Side-chain substitutions in a nanobody against an RNase H type-1 domain-containing protein

The target, taken from an RNase H type-1 domain-containing protein of Pinctada imbricata: MQALTGSLAFICKALPAGRAFCRRFYDSLSSASKPFHRIRITRELKEDIEIWLTFLENYNGSTPFPDPLWVPNNALCLASDSAGSFGCGVIFKNLWAYMSWPEEWSSDIRRDLTYLELVPVALAIHIWGESLQSSKIVMQVDNLAVVHILNNKTSKSPRVMSLLRPLLQNLLQFNIQLHCMHVPGYTNVIADAISRFQWDTFRQVAPHADFYPCQIPSQFWPSLSLL

The starting nanobody: QVQLQESGGGLVQAGGSLKLSCTASGLTFSRTNMGWFRQIARKKREFVASIDFTGYFTNYLDSVKGRFIISRDDAKNTLYLQMNSLKPEDTAVYYCAAQRYGAPSNDIENYHYWGQGTQVTVSS

In silico complex, binder last:
Amino acid sequence: MQALTGSLAFICKALPAGRAFCRRFYDSLSSASKPFHRIRITRELKEDIEIWLTFLENYNGSTPFPDPLWVPNNALCLASDSAGSFGCGVIFKNLWAYMSWPEEWSSDIRRDLTYLELVPVALAIHIWGESLQSSKIVMQVDNLAVVHILNNKTSKSPRVMSLLRPLLQNLLQFNIQLHCMHVPGYTNVIADAISRFQWDTFRQVAPHADFYPCQIPSQFWPSLSLL
Amino acid sequence: QVQLQESGGGLVQAGGSLKLSCTASGLTFSRTNMGWFRQIARKKREFVASIDFTGYFTNYLDSVKGRFIISRDDAKNTLYLQMNSLKPEDTAVYYCAAQRYGAPSNDIENYHYWGQGTQVTVSS
Repeated sequence: MQALTGSLAFICKALPAGRAFCRRFYDSLSSASKPFHRIRITRELKEDIEIWLTFLENYNGSTPFPDPLWVPNNALCLASDSAGSFGCGVIFKNLWAYMSWPEEWSSDIRRDLTYLELVPVALAIHIWGESLQSSKIVMQVDNLAVVHILNNKTSKSPRVMSLLRPLLQNLLQFNIQLHCMHVPGYTNVIADAISRFQWDTFRQVAPHADFYPCQIPSQFWPSLSLL
Repeated sequence: QVQLQESGGGLVQAGGSLKLSCTASGLTFSRTNMGWFRQIARKKREFVASIDFTGYFTNYLDSVKGRFIISRDDAKNTLYLQMNSLKPEDTAVYYCAAQRYGAPSNDIENYHYWGQGTQVTVSS
């Protein structure tokens, strides 16, 4: 396990999305007290091994996503925001979406601002991932922890990882390169209005946006923590 | 537990009107997106109308647009469907539905709580 994890960490410099799938290996090593300790292969660890086999089968020693047909990215900016007491919002040109937080979520989840701010990022890729195929996109968020997590493609938080793994799988499926950029919260006025359901304010600050939000695919909901 | 109870169905002549009601318990109604679905005999259940929890966004099946009006009364925990200019093809079992999470949808898979249904029969 340790030699395999070391080799995978080296390869992750060439394939950054692989970091999300190395986390379970690192966690398994950190739980071992001695070098001779046998590590039980859980179903989740087996899933990460299988994903790594897929990466290795397609790896050719060059950059990941070797698709030469990239969409020009100078107009592909998105913005998102979350409000702990309300929900989240995301906007892309005239297209937008919102959701409220599940009522059954515990106070622990509702106070996890890093997780809450990641949700609308995952939502955007579920809604628009197919239309954003083979593109480089910039996501504007006002949470520095989310910026670091998305750009480094890993987190120590198991809750964050439960959302990040499906997000990264969707990015690979759609051949999307996501870069996350920090914006000050007071400048993120459109996404903030959506996240708080302030529809009159939203119409004032984004008169170009469609009247109706985009619908959320049913495949999105299993990616959320529902505790 | 969540319970949805429809009422107001019945027999009506073509061109007539009915108003369906759905009372909800076991959920926070003012934060819940709601919808109406119907099942015509030998067909799959289909979307009829939806309303978001703020009341600001409504959506309709094209064939009922302009004839049906969805509304909600958060003080009474009640969803309504005013059905006007009824046609024989509107004959169906009508179901009240609620979402577990807060985004409006026409997709049946996004509705997690269901009522027992109420029969609407439109005679020619």

The site comprised a target strand bearing W96 and Y98, an acidic loop at E103 and E104, a patch around W199, and the stretch from F211 to L224. All three of the binder's CDR loops reached it. Residues were numbered sequentially along each chain, not by an antibody scheme. Every structure and outcome was computed, and nothing was measured in a laboratory.

Step 1. When the binder received F57→H in CDR2 and G102→D in CDR3, it was predicted to bind far worse. F57 had rested among target W96, Y98, W199, F211, Y212 and P213, while G102 skimmed the target strand. The variant could not be placed reliably. Polarity in the aromatic cluster or crowding beside the strand might have been responsible. The starting design remained the current lead.

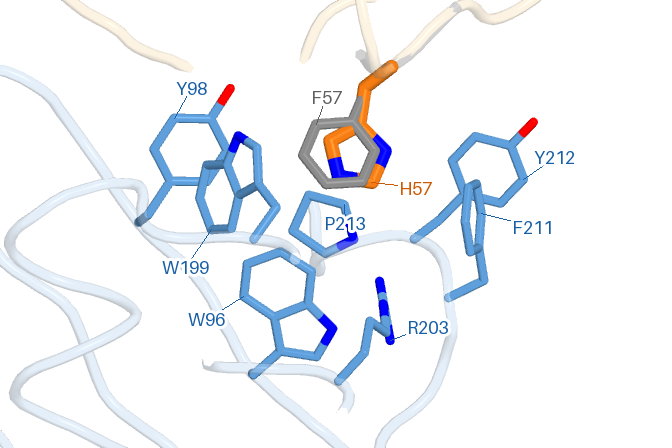
F57→H, overlaid on the earlier pose, with the old side chain gray, the new one orange and target residues including Y98, W199 and F211 blue. Each close-up shows one of several predicted models, with close polar atoms joined by dashes; the description keeps to bonds found in a majority of the models.

Step 2. The predicted effect of R31→L in CDR1 and Y56→F in CDR2 was a reduction in binding, and neither was kept. Leucine removed a positive charge near target R110 but found no lasting partner. F56 still lay against target W199 and F211, though binder F57 lost touch with the latter. Neither substitution could be singled out.

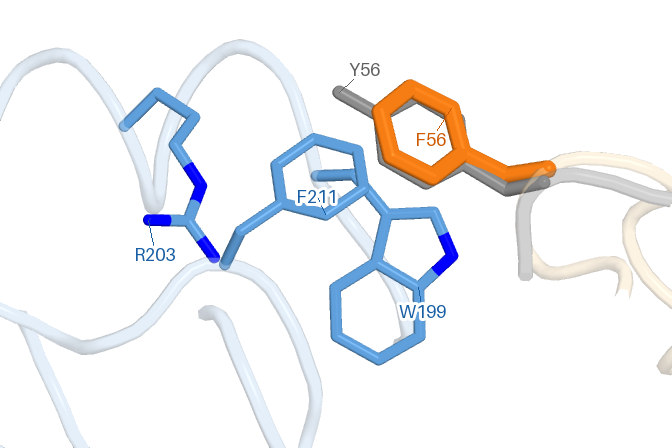
Y56→F beside target W199, R203 and F211.

Step 3. Owing to N33→S in CDR1 and N106→D in CDR3, the modelled complex strengthened, and both entered the current lead. Position 33 made no stable contact before or after. Position 106 now hydrogen-bonded to target Q215 through its side chain instead of its backbone. Binder S105 lost its bond to that glutamine, while binder P104 gained contact with target P213, suggesting that the loop had settled differently.

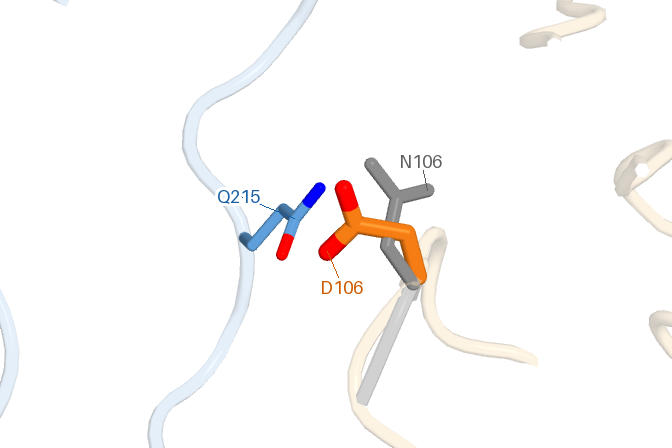
N106→D beside target Q215.

Step 4. With Y101→N in CDR3, the binder was expected to bind about equally well, and tyrosine stayed. Its ring had lain against target P102 and W221, which asparagine only grazed, and binder A103 lost contact with target I216. That packing apparently contributed little.

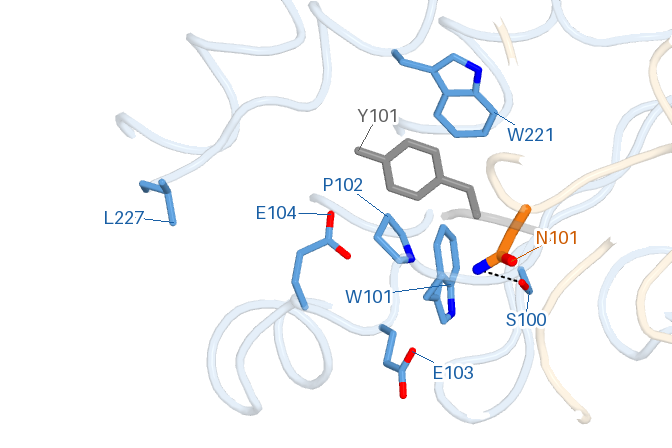
Y101→N near target P102 and W221.

Step 5. Judged against the current lead, the computed effect of R100→H and A103→G in CDR3 was neutral, and neither was adopted. Histidine replaced a salt bridge to target E104 with a hydrogen bond, perhaps an adequate exchange, while glycine gave up alanine's contact with target I216.

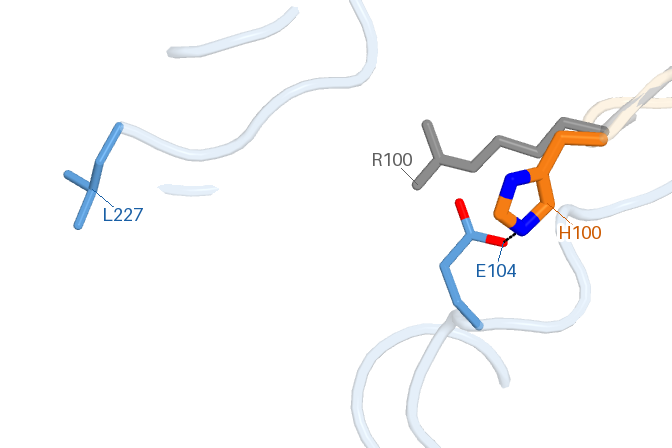
R100→H with target E104 and L227.

Step 6. Through Y56→R in CDR2, the complex was predicted to strengthen, and arginine was carried forward. It gave up tyrosine's contact with target F211, stayed against W199 and formed a salt bridge with target D200. Arginine seemed to suit a spot where its long stem could lie on a ring while its charged tip reached an acid.

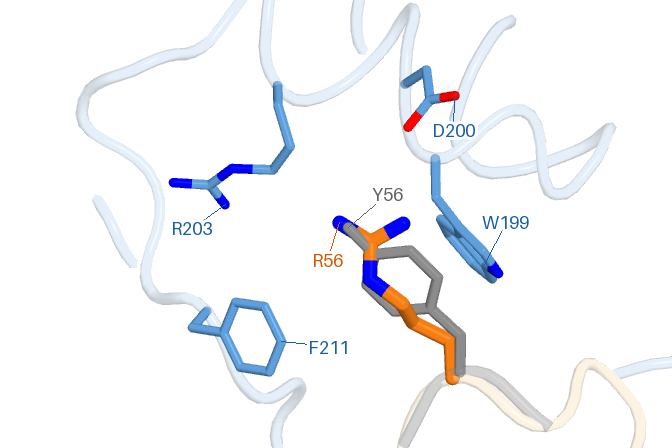
Y56→R among target W199, D200 and F211.

Step 7. Once D52→G was made in CDR2, the binder was predicted to bind far worse, so aspartate stayed. Its hydrogen bond to target Y98 vanished, leaving only a glancing contact. That bond probably mattered, although glycine might also have loosened the loop.

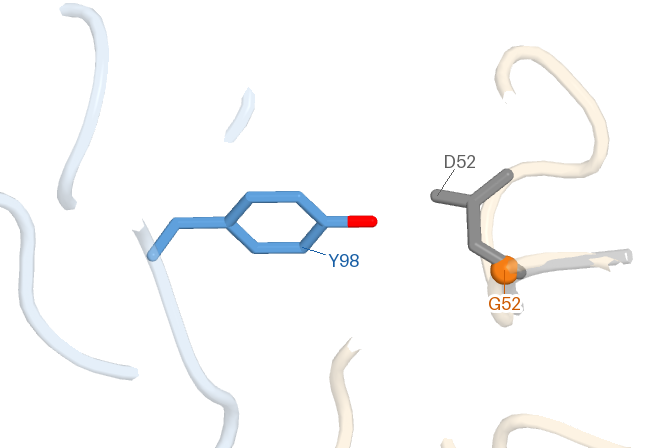
D52→G opposite target Y98.

Step 8. The effect of T54→L in CDR2 was a large reduction in predicted binding, and it was discarded. Threonine had both touched and hydrogen-bonded to target W199. Leucine lay against target F197 as well as W199 but had no hydroxyl, and the added nonpolar contact apparently could not replace the bond.

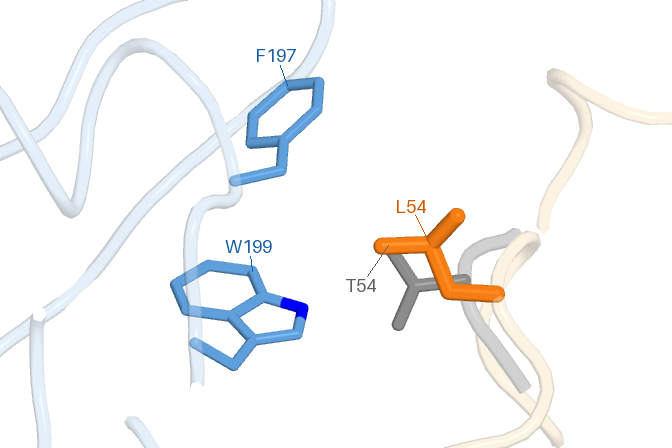
T54→L against target F197 and W199.

Step 9. Owing to R56→S in CDR2 and N110→K in CDR3, the modelled complex weakened greatly, and the current lead stood. Serine lost the salt bridge to target D200 and scarcely reached W199. Lysine preserved asparagine's bond to the backbone of target I216, but neither its bond to W221 nor its contact with S218. Binder F57 and D106 each shed a contact too. Either substitution could have caused the decline.

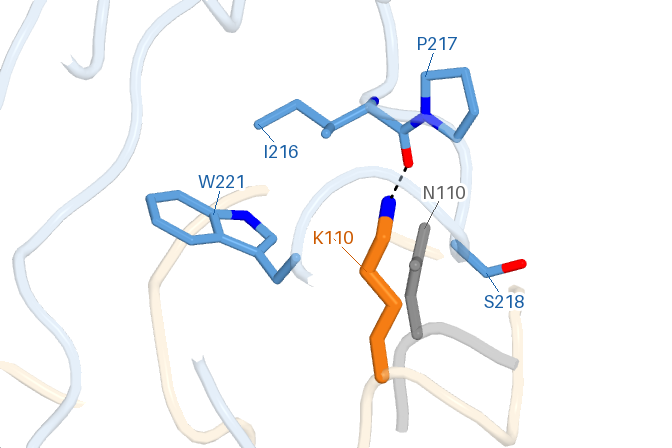
N110→K near target I216, S218 and W221.

Step 10. Given D107→E in CDR3, the binder was expected to bind about as well as before, and aspartate was retained. Where it had only brushed target Q215 and S218, the longer glutamate hydrogen-bonded to the S218 backbone. Binder D106 lost a bond to target Q215, possibly cancelling the gain.

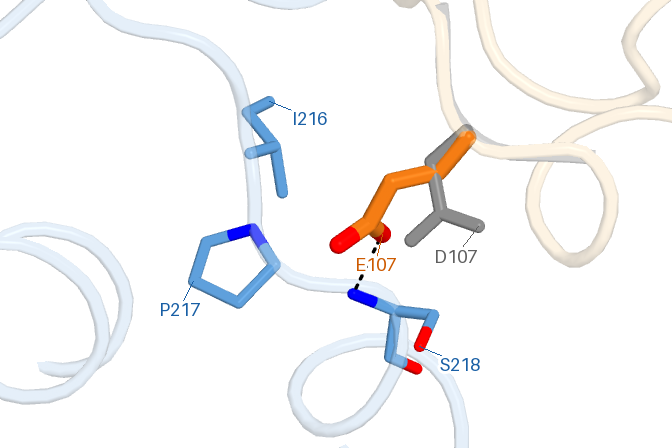
D107→E alongside target I216, P217 and S218.

Step 11. The computed effect of F57→I in CDR2 and Y101→G in CDR3 was a steep fall in binding, and both were dropped. Isoleucine met only target Y212, whereas phenylalanine had spanned W96, Y98, W199, F211 and P213. Glycine lost tyrosine's packing against target P102, W221 and L224, though binder R100 and H112 picked up the first two. Step 4 made position 57 the likelier cause, without excluding harm from a flexible glycine.

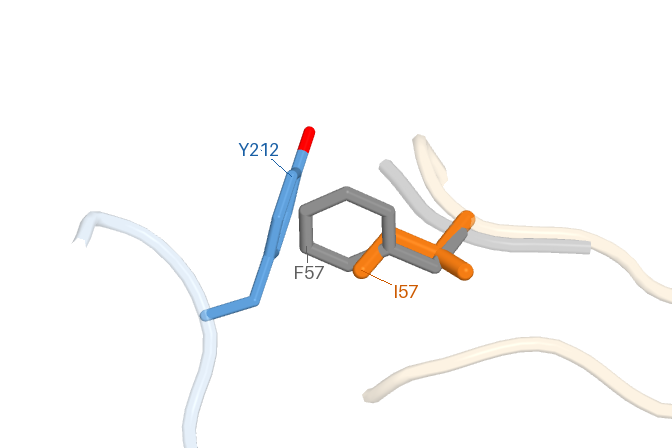
F57→I near target Y212, with the old binder overlaid on the new pose.

Step 12. Following T54→R in CDR2 and D107→G in CDR3, the complex was predicted to weaken sharply, and neither was kept. Arginine lost the hydrogen bond to target W199 and merely skirted it, F197 and the like-charged R196. Position 107 had little contact to lose, so position 54 was the stronger suspect, in keeping with step 8.

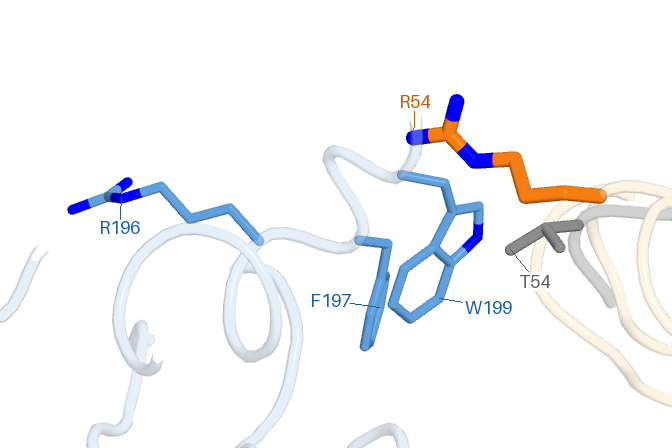
T54→R beside target R196, F197 and W199.

Step 13. When Y101→R and S105→N were made in CDR3, the binder was predicted to bind worse, leaving the current lead unchanged. Arginine stayed against target W221 but lost P102 and L224, while asparagine gained a bond to the backbone of target I216. Since lost packing had been tolerated in step 4, the contacts did not clearly explain this result.

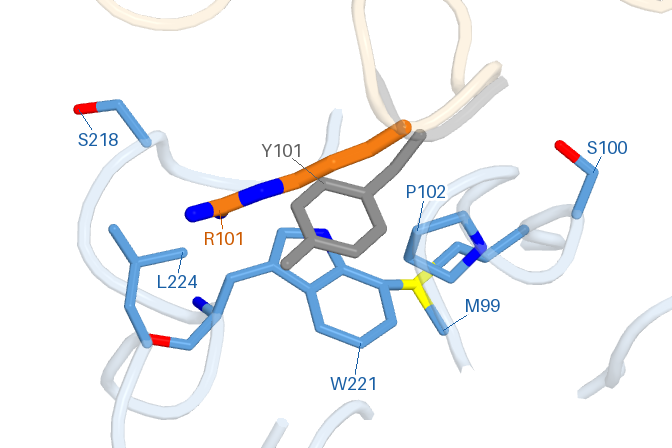
Y101→R among target P102, W221 and L224.

Step 14. The predicted effect of T32→Y in CDR1 and P104→F in CDR3 was an improvement, and both joined the current lead. Threonine had lacked a stable partner, whereas tyrosine lay against target E103 and hydrogen-bonded to it. Binder R31 also settled against that glutamate. Phenylalanine kept proline's contacts with target Y98 and P213 and added Y212 and Q215. Both rings plausibly covered unused surface, but their contributions were not separated.

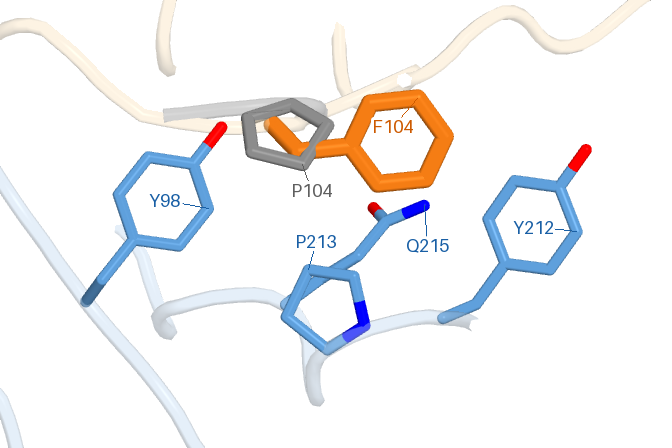
P104→F among target Y98, Y212, P213 and Q215.

Step 15. Owing to Y32→G in CDR1 and Y101→K in CDR3, the modelled complex weakened greatly, and both tyrosines stayed. Target E103 lost its contacts with position 32 and its hydrogen bonds with binder T28. Lysine still touched target P102 and W221, though not L224. CDR1 had probably lost its hold, but positive charge at 101, also present in step 13, might have contributed.

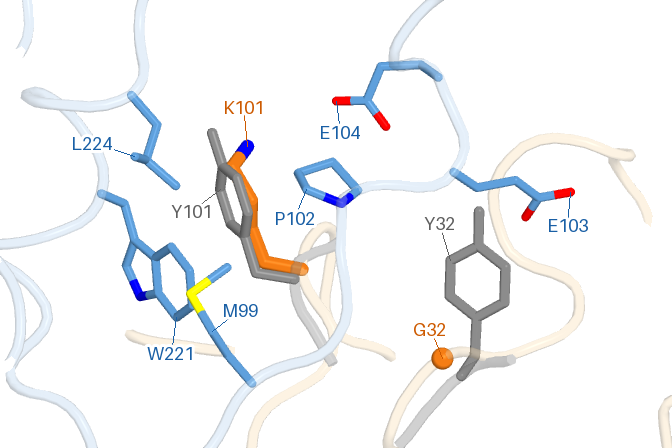
Y101→K and Y32→G with target P102, E103, W221 and L224.

Step 16. With D107→E made again in CDR3, the binder was predicted to bind about equally well, and the substitution was set aside. This time glutamate rested against target P217 and S218, while binder N110 lost its bond to target W221. Gain and loss again appeared to balance.

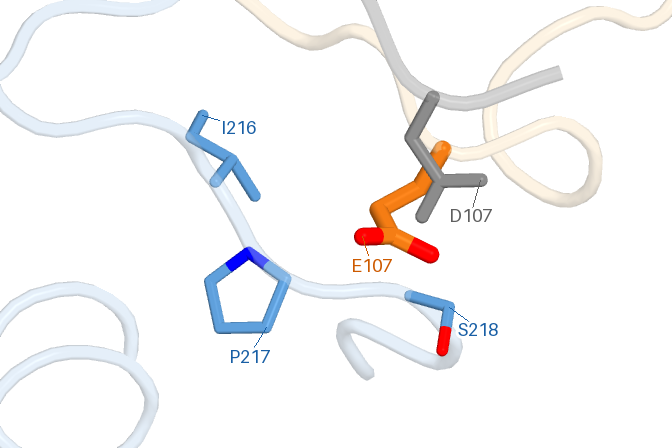
D107→E next to target I216, P217 and S218.

The best design was that of step 14, carrying T32→Y, N33→S, Y56→R, P104→F and N106→D. It had a confidently modelled interface and was predicted to bind far better than the starting nanobody.

Its sequence: QVQLQESGGGLVQAGGSLKLSCTASGLTFSRYSMGWFRQIARKKREFVASIDFTGRFTNYLDSVKGRFIISRDDAKNTLYLQMNSLKPEDTAVYYCAAQRYGAFSDDIENYHYWGQGTQVTVSS

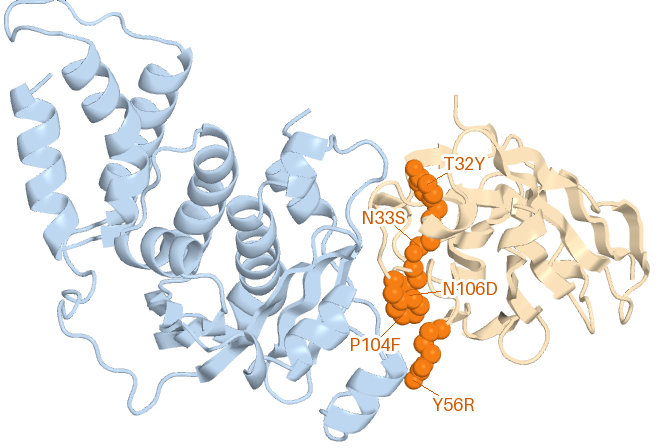
The final complex, with the target pale blue, the binder pale orange and the substituted side chains as orange spheres.

Against this target, the predictions favored a CDR2 that paired aromatic packing with well-placed polar groups. Single substitutions supported an aspartate at binder position 52 for target Y98, a small hydrogen-bonding residue at 54 for target W199, and arginine at 56 for target D200. Paired substitutions suggested, less firmly, phenylalanines at 57 and 104 around target Y98 and P213, tyrosine at 32 for target E103, aspartate at 106 for target Q215 together with serine at 33, and asparagine at 110 for target I216 and W221. Binder positions 100, 101, 103 and 107 tolerated some change. The predictions argued against glycine at 52 and bulky residues at 54, and more tentatively against replacing F57 or placing a positive charge at 101.